# Nanobody replacements against HpaR

The target was the homoprotocatechuate degradation operon regulator HpaR, from Gammaproteobacteria.

Target sequence: MEANQIEKLSEATERPQPPATRRALPMALLQARESVMSRFRPVLHEHGITEQQWRVMRVLSENDVLTAMAISEQANIFASSLSRILKTLEKHGLVVRLKSVDDARLTLIRLTEEGHDIIDQIAPESLSIYAKLEEELGGGERIELLISMLNELTELHHK

Starting nanobody, numbered sequentially like the target: QVQLQESGGGLVQAGGSLRLSCAASGSTLNIVLVDWDRQAPGKQRELVATITNDGFTNYADSVKGRFTISRDNAKNTVYLQMNSLKPEDTAVYYCNAITLLPGDKLPRYWGQGTQVTVSS

Modelled complex:
């Protein structure tokens, strides 16, 4: 049954149409993210690191020490998943837990020397992937514009 | 706000000892850990030792067994006892503290540094 025929018969109850899936902003962001991340996964796999583990390690390397709540927020990982990820990272010697005497339930997380070494081993390949992506998108100015627009979108959410 | 003041640096012969002090003032009740870092000329700053409010300590492999971090809560002071010093321990030593604020904010405050020079 043709959608046009249904709309002719139902003119009094017409429904607005959202943008096509390819042009809908949430789907475009999801597909772009997957396209970008698919380039990094083989590199991470070679070093025994999942994408979520990598996000946690990167956040910790940039902030030195964080609470689990701050890691969950900055790495965009649900608290239940993060608990499992941190346990695995600690078991492998890539993070340590530091405790506060004033609040025994509070645990601070810091990257170990071995954790930093993994980041340093991946960094050259990561930079190469970014350089190739930049070239394919038409140069540094274009990728910086894209990042700027994504940051603006993120700031609207926090205002 | 937290202010940190290092002291105890100086010139010492190889095999000797020094004790560094890091005195904290200001809003010290919020401090959850104190680090000692060091930076030798032309090298990156490296973490040397950590002590938390609950007494957990951790050390870089290069100093383990020779350096001891400790705390005197009554004086708001953290110490770094450095024994069996080597010329490669020559560096500016910095203490720094992390505080815990509402909203899980963890600002870090640095001291000015104290020079340790180990002669052969």
């Amino acid at each position: 049954m043709e959608a046009n025929q249904i709309e002719k018969l139902s003119e009094a109850t017409e429904r607005p149409q959202p943008p096509a899936t390819r042009r809908a902003l949430p789907m475009a962001l999801l597909q772009a993210r997957e396209s970008v991340m698919s380039r990094f996964r083989p590199v991470l796999h070679e070093h025994g690191i999942t994408e979520q583990q990598w996000r946690v390690m990167r956040v910790l390397s940039e902030n030195d020490v964080l609470t689990a709540m701050a890691i969950s927020e900055q790495a965009n990982i649900f608290a239940s998943s993060l608990s499992r990820i941190l346990k695995t990272l600690e078991k492998h010697g890539l993070v340590v837990r530091l405790k506060s005497v004033d609040d025994a339930r509070l645990t601070l997380i810091r990257l170990t020397e071995e954790g930093h070494d993994i980041i340093d081993q991946i960094a050259p390949e990561s930079l190469s992937i970014y350089a190739k992506l930049e070239e394919e998108l038409g140069g540094g100015e274009r990728i910086e514009l894209l990042i700027s627009m994504l940051n603006e979108l993120t700031e609207l959410h926090h205002k | 706000q937290v202010q940190l003041q290092e002291s105890g640096g100086g010139l010492v012969q190889a095999g000797g000892s020094l004790r560094l002090s890091c005195a904290a003032s200001g809003s010290t009740l919020n401090i959850v850990l104190v680090d000692w870092d060091r930076q030798a000329p032309g090298k990156q700053r490296e973490l040397v030792a950590t002590i938390t409010n609950d007494g957990f300590t951790n050390y870089a492999d290069s100093v383990k067994g020779r350096f001891t971090i400790s705390r005197d809560n009554a004086k708001n002071t953290v110490y770094l006892q450095m024994n069996s010093l080597k010329p490669e321990d020559t560096a500016v030593y910095y203490c720094n503290a992390i505080t815990l604020l509402p909203g899980d904010k963890l600002p870090r405050y640095w001291g000015q540094g104290t020079q340790v020079t180990v002669s052969s």

Every structure and binding outcome described here was computed, not measured.

## Round 1: D54G

The binder's CDR2 residue D54 rested against target K99 and V101. Glycine gave a better predicted binder and was kept. G54 only grazed V101, but binder N53 gained a hydrogen bond to target S100, and binder F56 reached target V96. Removing the side chain may have let CDR2 settle closer.

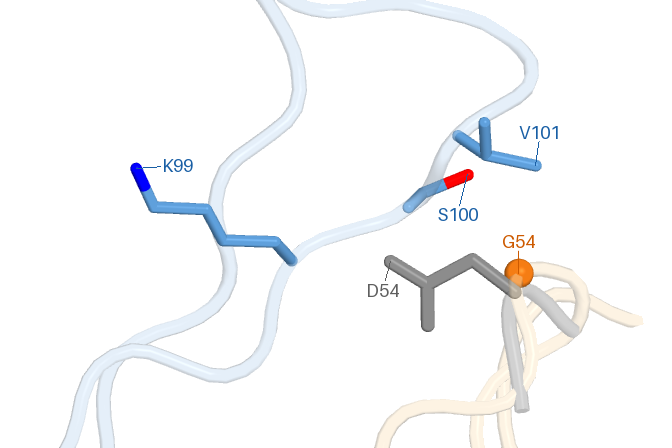
D54G beside target K99, S100 and V101, with the old side chain gray, the new one orange and target residues blue. Throughout, dashed lines are the polar contacts of just the one model drawn; the description keeps to bonds found in a majority of the models.

## Round 2: V32I + G103V + D104N

Binder V32 in CDR1 touched target L108. In CDR3, G103 had no consistent contact, while D104 hydrogen-bonded to target T67 and touched M69. Predicted binding was essentially unchanged, and the set was dropped. I32 still met L108, V103 found no partner, and N104 merely brushed M69. Opposing effects could have cancelled.

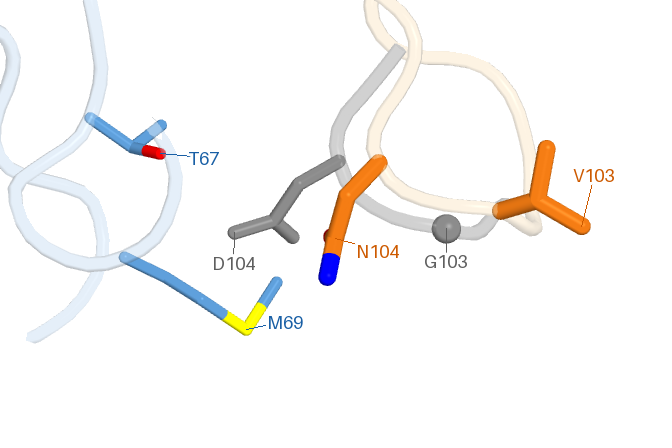
D104N and G103V with target T67 and M69.

## Round 3: T52L + G103S

Binder T52 in CDR2 touched target L98 and hydrogen-bonded to the K99 backbone; G103 had no regular partner. The pair was expected to hurt and was discarded. No reliable complex emerged. Leucine lacks threonine's hydroxyl, a plausible cause, though the replacements were not separated here.

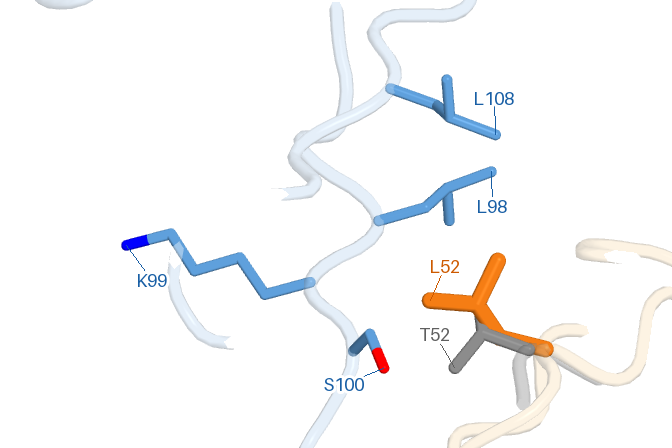
T52L with target L98, K99, S100 and L108.

## Round 4: F56A + L106I

Binder F56 in CDR2 lay against target V96 and L98, and binder L106 in CDR3 against target L66 and L108. This variant was a poorer predicted binder. A56 lost contact, I106 only skimmed target V65, L66 and T67, and binder T52 lost its bond to K99. Thinner hydrophobic packing at either position could have been responsible.

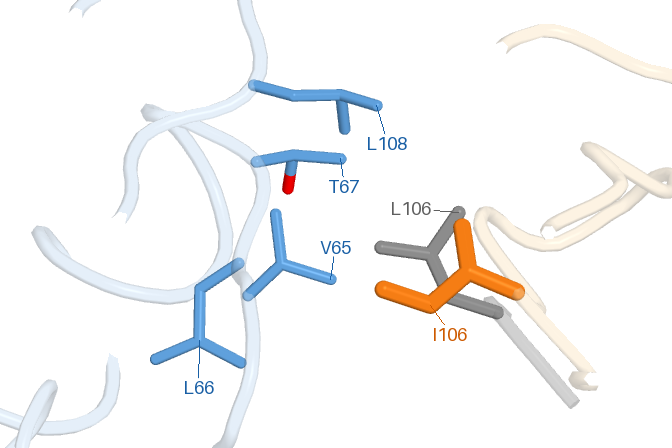
L106I with target V65, L66, T67 and L108.

## Round 5: T52S

Binder T52 still touched target L98 and bonded to the K99 backbone. Serine was expected to help, and joined G54 in the best design so far. S52 kept the hydrogen bond, while binder L33 gained contact with L98 and F56 left target V96. Shedding a methyl group probably eased a tight fit.

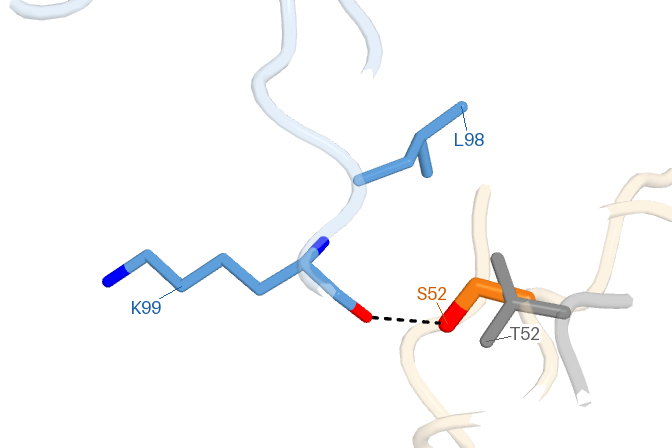
T52S with target L98 and K99.

## Round 6: S52L

Binder S52 supplied a hydrogen bond to the target's K99 backbone. With leucine, the nanobody was a much poorer predicted binder. L52 touched target L98 but lost that bond, and binder L33 and T50 came off L98. A bulky nonpolar group apparently displaced its neighbours.

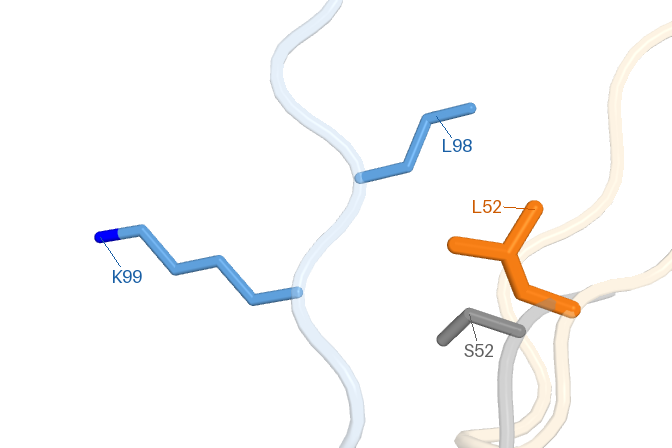
S52L with target L98 and K99.

## Round 7: L33T

In CDR1, binder L33 contacted target L98 and L108. Threonine was expected to hurt badly. The variant had no dependable docking arrangement, leaving the cause uncertain, though a polar, beta-branched side chain may have suited these leucines poorly.

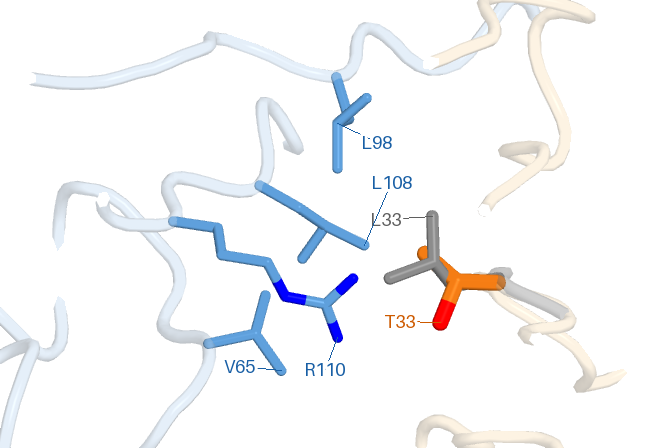
L33T laid onto the earlier design's pose, with target V65, L98, L108 and R110.

## Round 8: D104I

Binder D104 hydrogen-bonded to target T67 and lay against T67 and M69. Isoleucine made a poorer predicted binder. It touched target M69 and A70, but this nonpolar contact seemingly did not repay the loss of a polar group near T67.

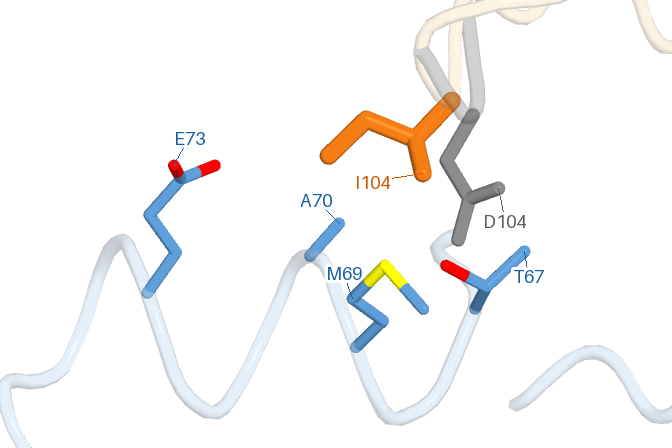
D104I with target T67, M69, A70 and E73.

## Round 9: G54Y

Binder G54 lightly touched target K99, S100 and V101. Tyrosine was expected to hurt severely, and no convincing complex was modelled. Since glycine had also beaten aspartate, this position probably had little room for a side chain.

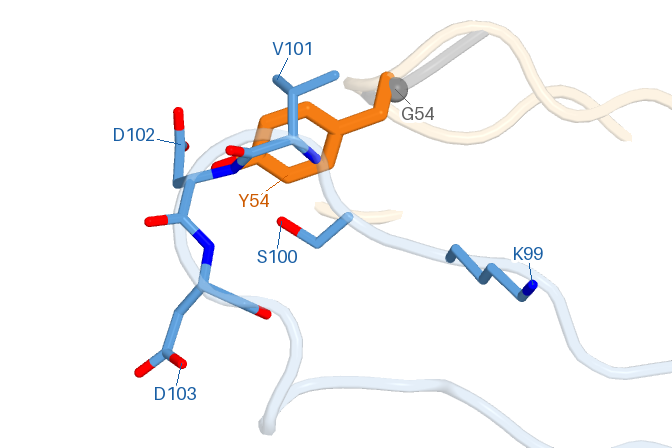
G54Y laid onto the earlier design's pose, with target K99 through D103.

## Round 10: T28I + S52T + N58E

Binder T28 in CDR1 had no lasting contact, S52 bonded to the target's K99 backbone, and N58 in CDR2 touched target V96. The combination was a far poorer predicted binder, with no trustworthy placement. Restoring the methyl at 52 may have contributed, but the replacements could not be judged separately.

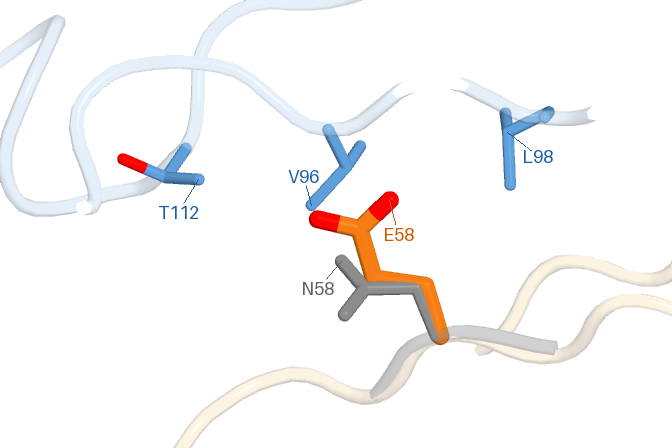
N58E laid onto the earlier design's pose, with target V96, L98 and T112.

## Round 11: D35E + S52F + N53E

Binder D35 in CDR1 formed a salt bridge with target R110, near D64. S52 bonded to the target's K99 backbone, and N53 to target S100 and D102. Together the replacements were expected to hurt greatly.

E35 kept the bridge. F52 spread across target L98, K99, S100, L106 and L108 without the hydrogen bond, while binder L33 and T50 left L98. E53 lost its bonds and sat near the similarly charged D102. Crowding and repulsion were both plausible causes.

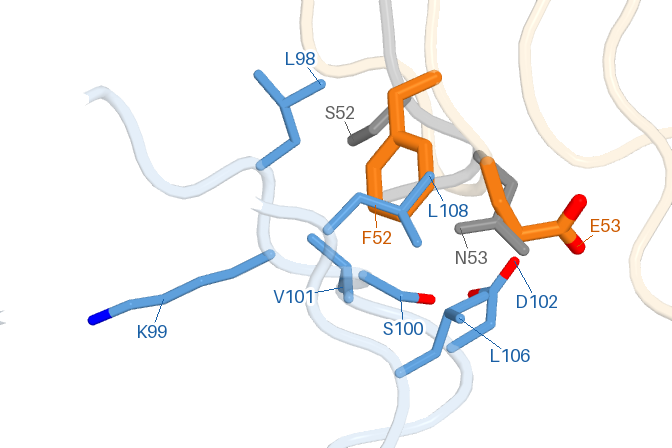
S52F and N53E with target L98 through D102, L106 and L108.

## Round 12: N53S

Binder N53 in CDR2 hydrogen-bonded to target S100 and D102. Serine was expected neither to help nor to hurt, and was not adopted in this round. It bonded to S100 alone, suggesting that the link to D102 was dispensable.

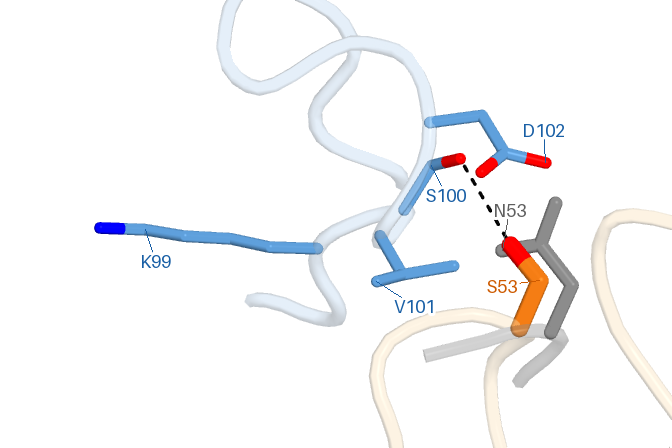
N53S with target K99, S100, V101 and D102.

## Round 13: N53S + N58Y

Binder N53 bonded to target S100 and D102, and N58 touched target V96. The pair produced a better predicted binder and was carried forward.

Y58 lay against target V96 and T112 and hydrogen-bonded to the E113 backbone. S53 bonded to S100 and the target's V101 backbone, while binder G54 formed a backbone-to-backbone bond with target K99. Because N53S alone had been neutral, tyrosine's ring and longer reach probably drove the gain, perhaps with serine's help.

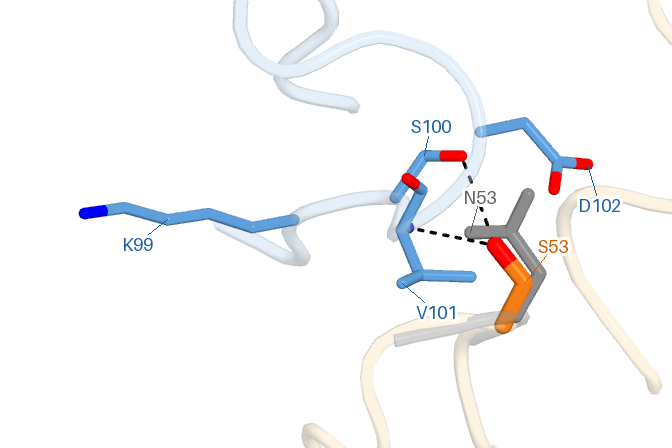
N53S with target K99, S100, V101 and D102.

## Round 14: S52T

In the best design so far, binder S52 touched target L98 and bonded to the K99 backbone. Threonine yielded a much poorer predicted binder. T52 kept both interactions, but binder G54 and Y58 lost their bonds to the target backbone, and L33 left L98. The extra methyl seemed enough to unseat the surrounding loop.

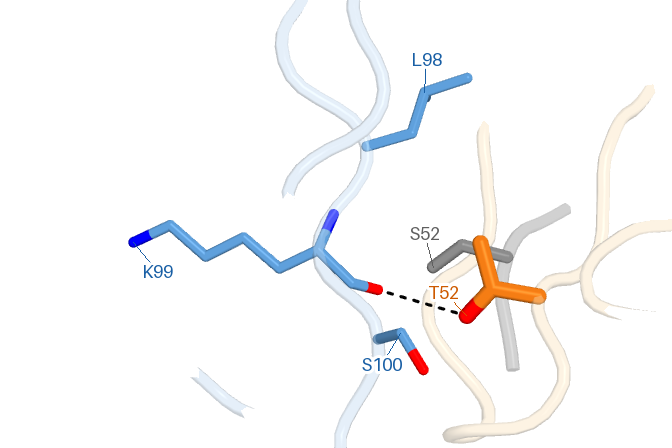
S52T with target L98, K99 and S100.

## Round 15: V32F

Binder V32 rested on target L108. Phenylalanine left predicted binding about level, so valine stayed. F32 also reached target K99, S100, L106 and T107, but binder S53 lost its bond to S100 and binder L100 left target L106. Gains and losses may have balanced.

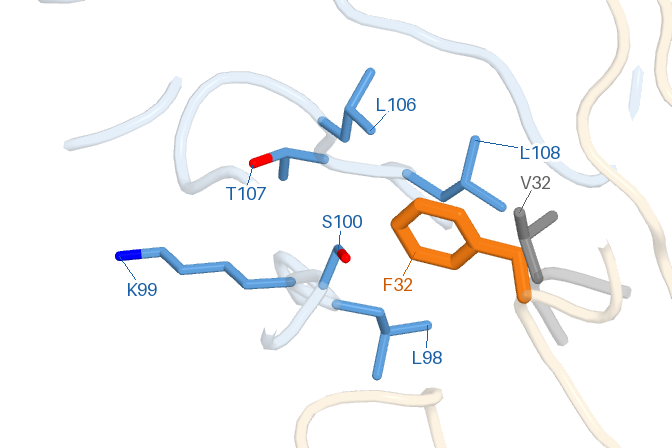
V32F with target L98 through S100 and L106 through L108.

## Round 16: S52D + F56A + Y58L

Binder S52 and F56 both contacted target L98 and K99, while Y58 touched target V96 and T112 and bonded to the E113 backbone. This set was expected to hurt substantially. D52 preserved serine's interactions, but A56 disengaged, L58 retained only V96, and binder G54 lost its bond to K99. The losses spanned CDR2, so no single replacement could be blamed.

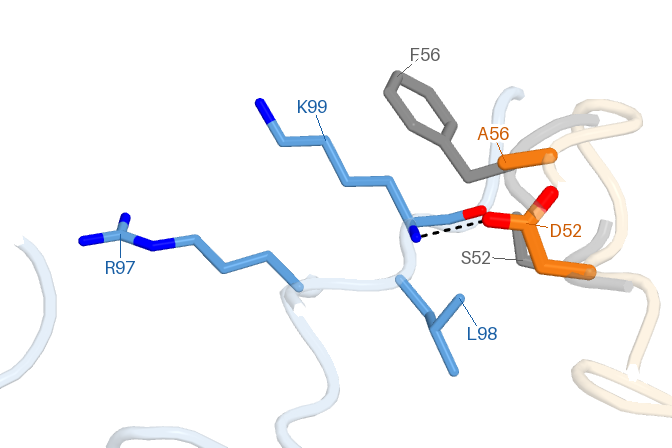
S52D and F56A with target R97, L98 and K99.

## Round 17: L33F

Binder L33 sat against target L98 and L108. The phenylalanine variant was a far poorer predicted binder and lacked a credible bound arrangement. The ring may have been too large for the space.

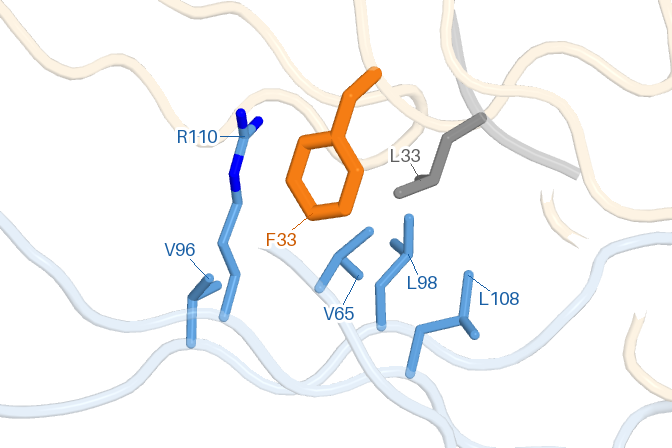
L33F laid onto the earlier design's pose, with target V65, V96, L98, L108 and R110.

## Round 18: L29S + L33A + F56D

Binder L29 in CDR1 grazed target D102, L33 touched target L98 and L108, and F56 lay against target L98 and K99. These replacements were expected to help, and all were kept.

S29 had no consistent contact, and A33 only brushed L108. D56 still touched L98 and added a hydrogen bond to the K99 backbone. That bond may have contributed, as may alanine's small, nonpolar side chain, but neither replacement was tested alone.

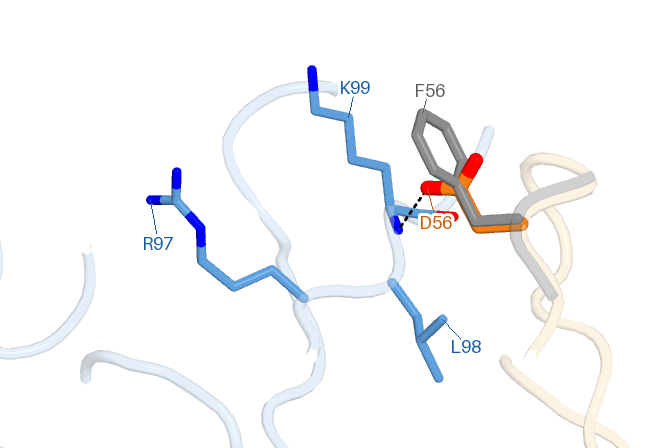
F56D with target R97, L98 and K99.

## The resulting design

The overall best carried L29S + L33A + T52S + N53S + D54G + F56D + N58Y. It was a far better predicted binder than the starting nanobody, with a confidently modelled interface.

Final sequence: QVQLQESGGGLVQAGGSLRLSCAASGSTSNIVAVDWDRQAPGKQRELVATISSGGDTYYADSVKGRFTISRDNAKNTVYLQMNSLKPEDTAVYYCNAITLLPGDKLPRYWGQGTQVTVSS

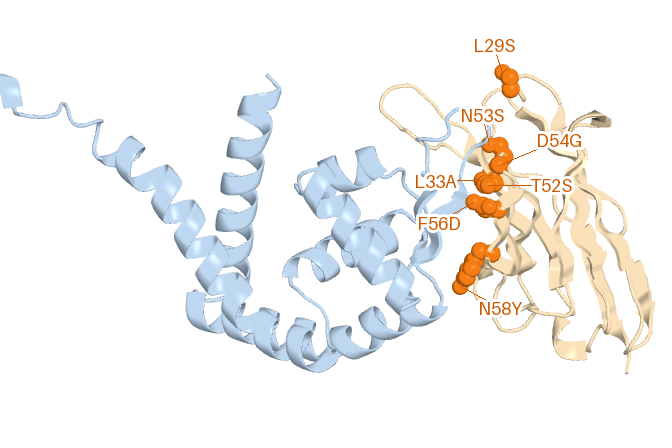
The whole final complex, with the target pale blue, the binder pale orange and side chains differing from the start as orange spheres.

## What HpaR wants from a binder

The predictions favored a compact CDR2 hydrogen-bonded to the target backbone at K99 and V101, with serine at binder position 52 and glycine at 54. Serine or asparagine served at 53. Aspartate at 56 bonded to K99 in the best combination, whereas alanine there appeared only in poorer variants. Tyrosine at 58 covered target V96 and T112 and reached the E113 backbone.

Elsewhere, the favored models placed nonpolar binder residues V32, I98, L100 and L106 against target V65, L66, L106 and L108. Binder D35 paired with target R110, and binder D104 bonded to target T67, although asparagine at 104 was tolerated in one combination.

The predictions argued against side chains larger than serine at binder position 52, tyrosine at 54, isoleucine at 104, and threonine or phenylalanine at 33, where leucine and alanine both featured in improved designs. Extra bulk that disturbed neighbouring contacts brought no expected benefit.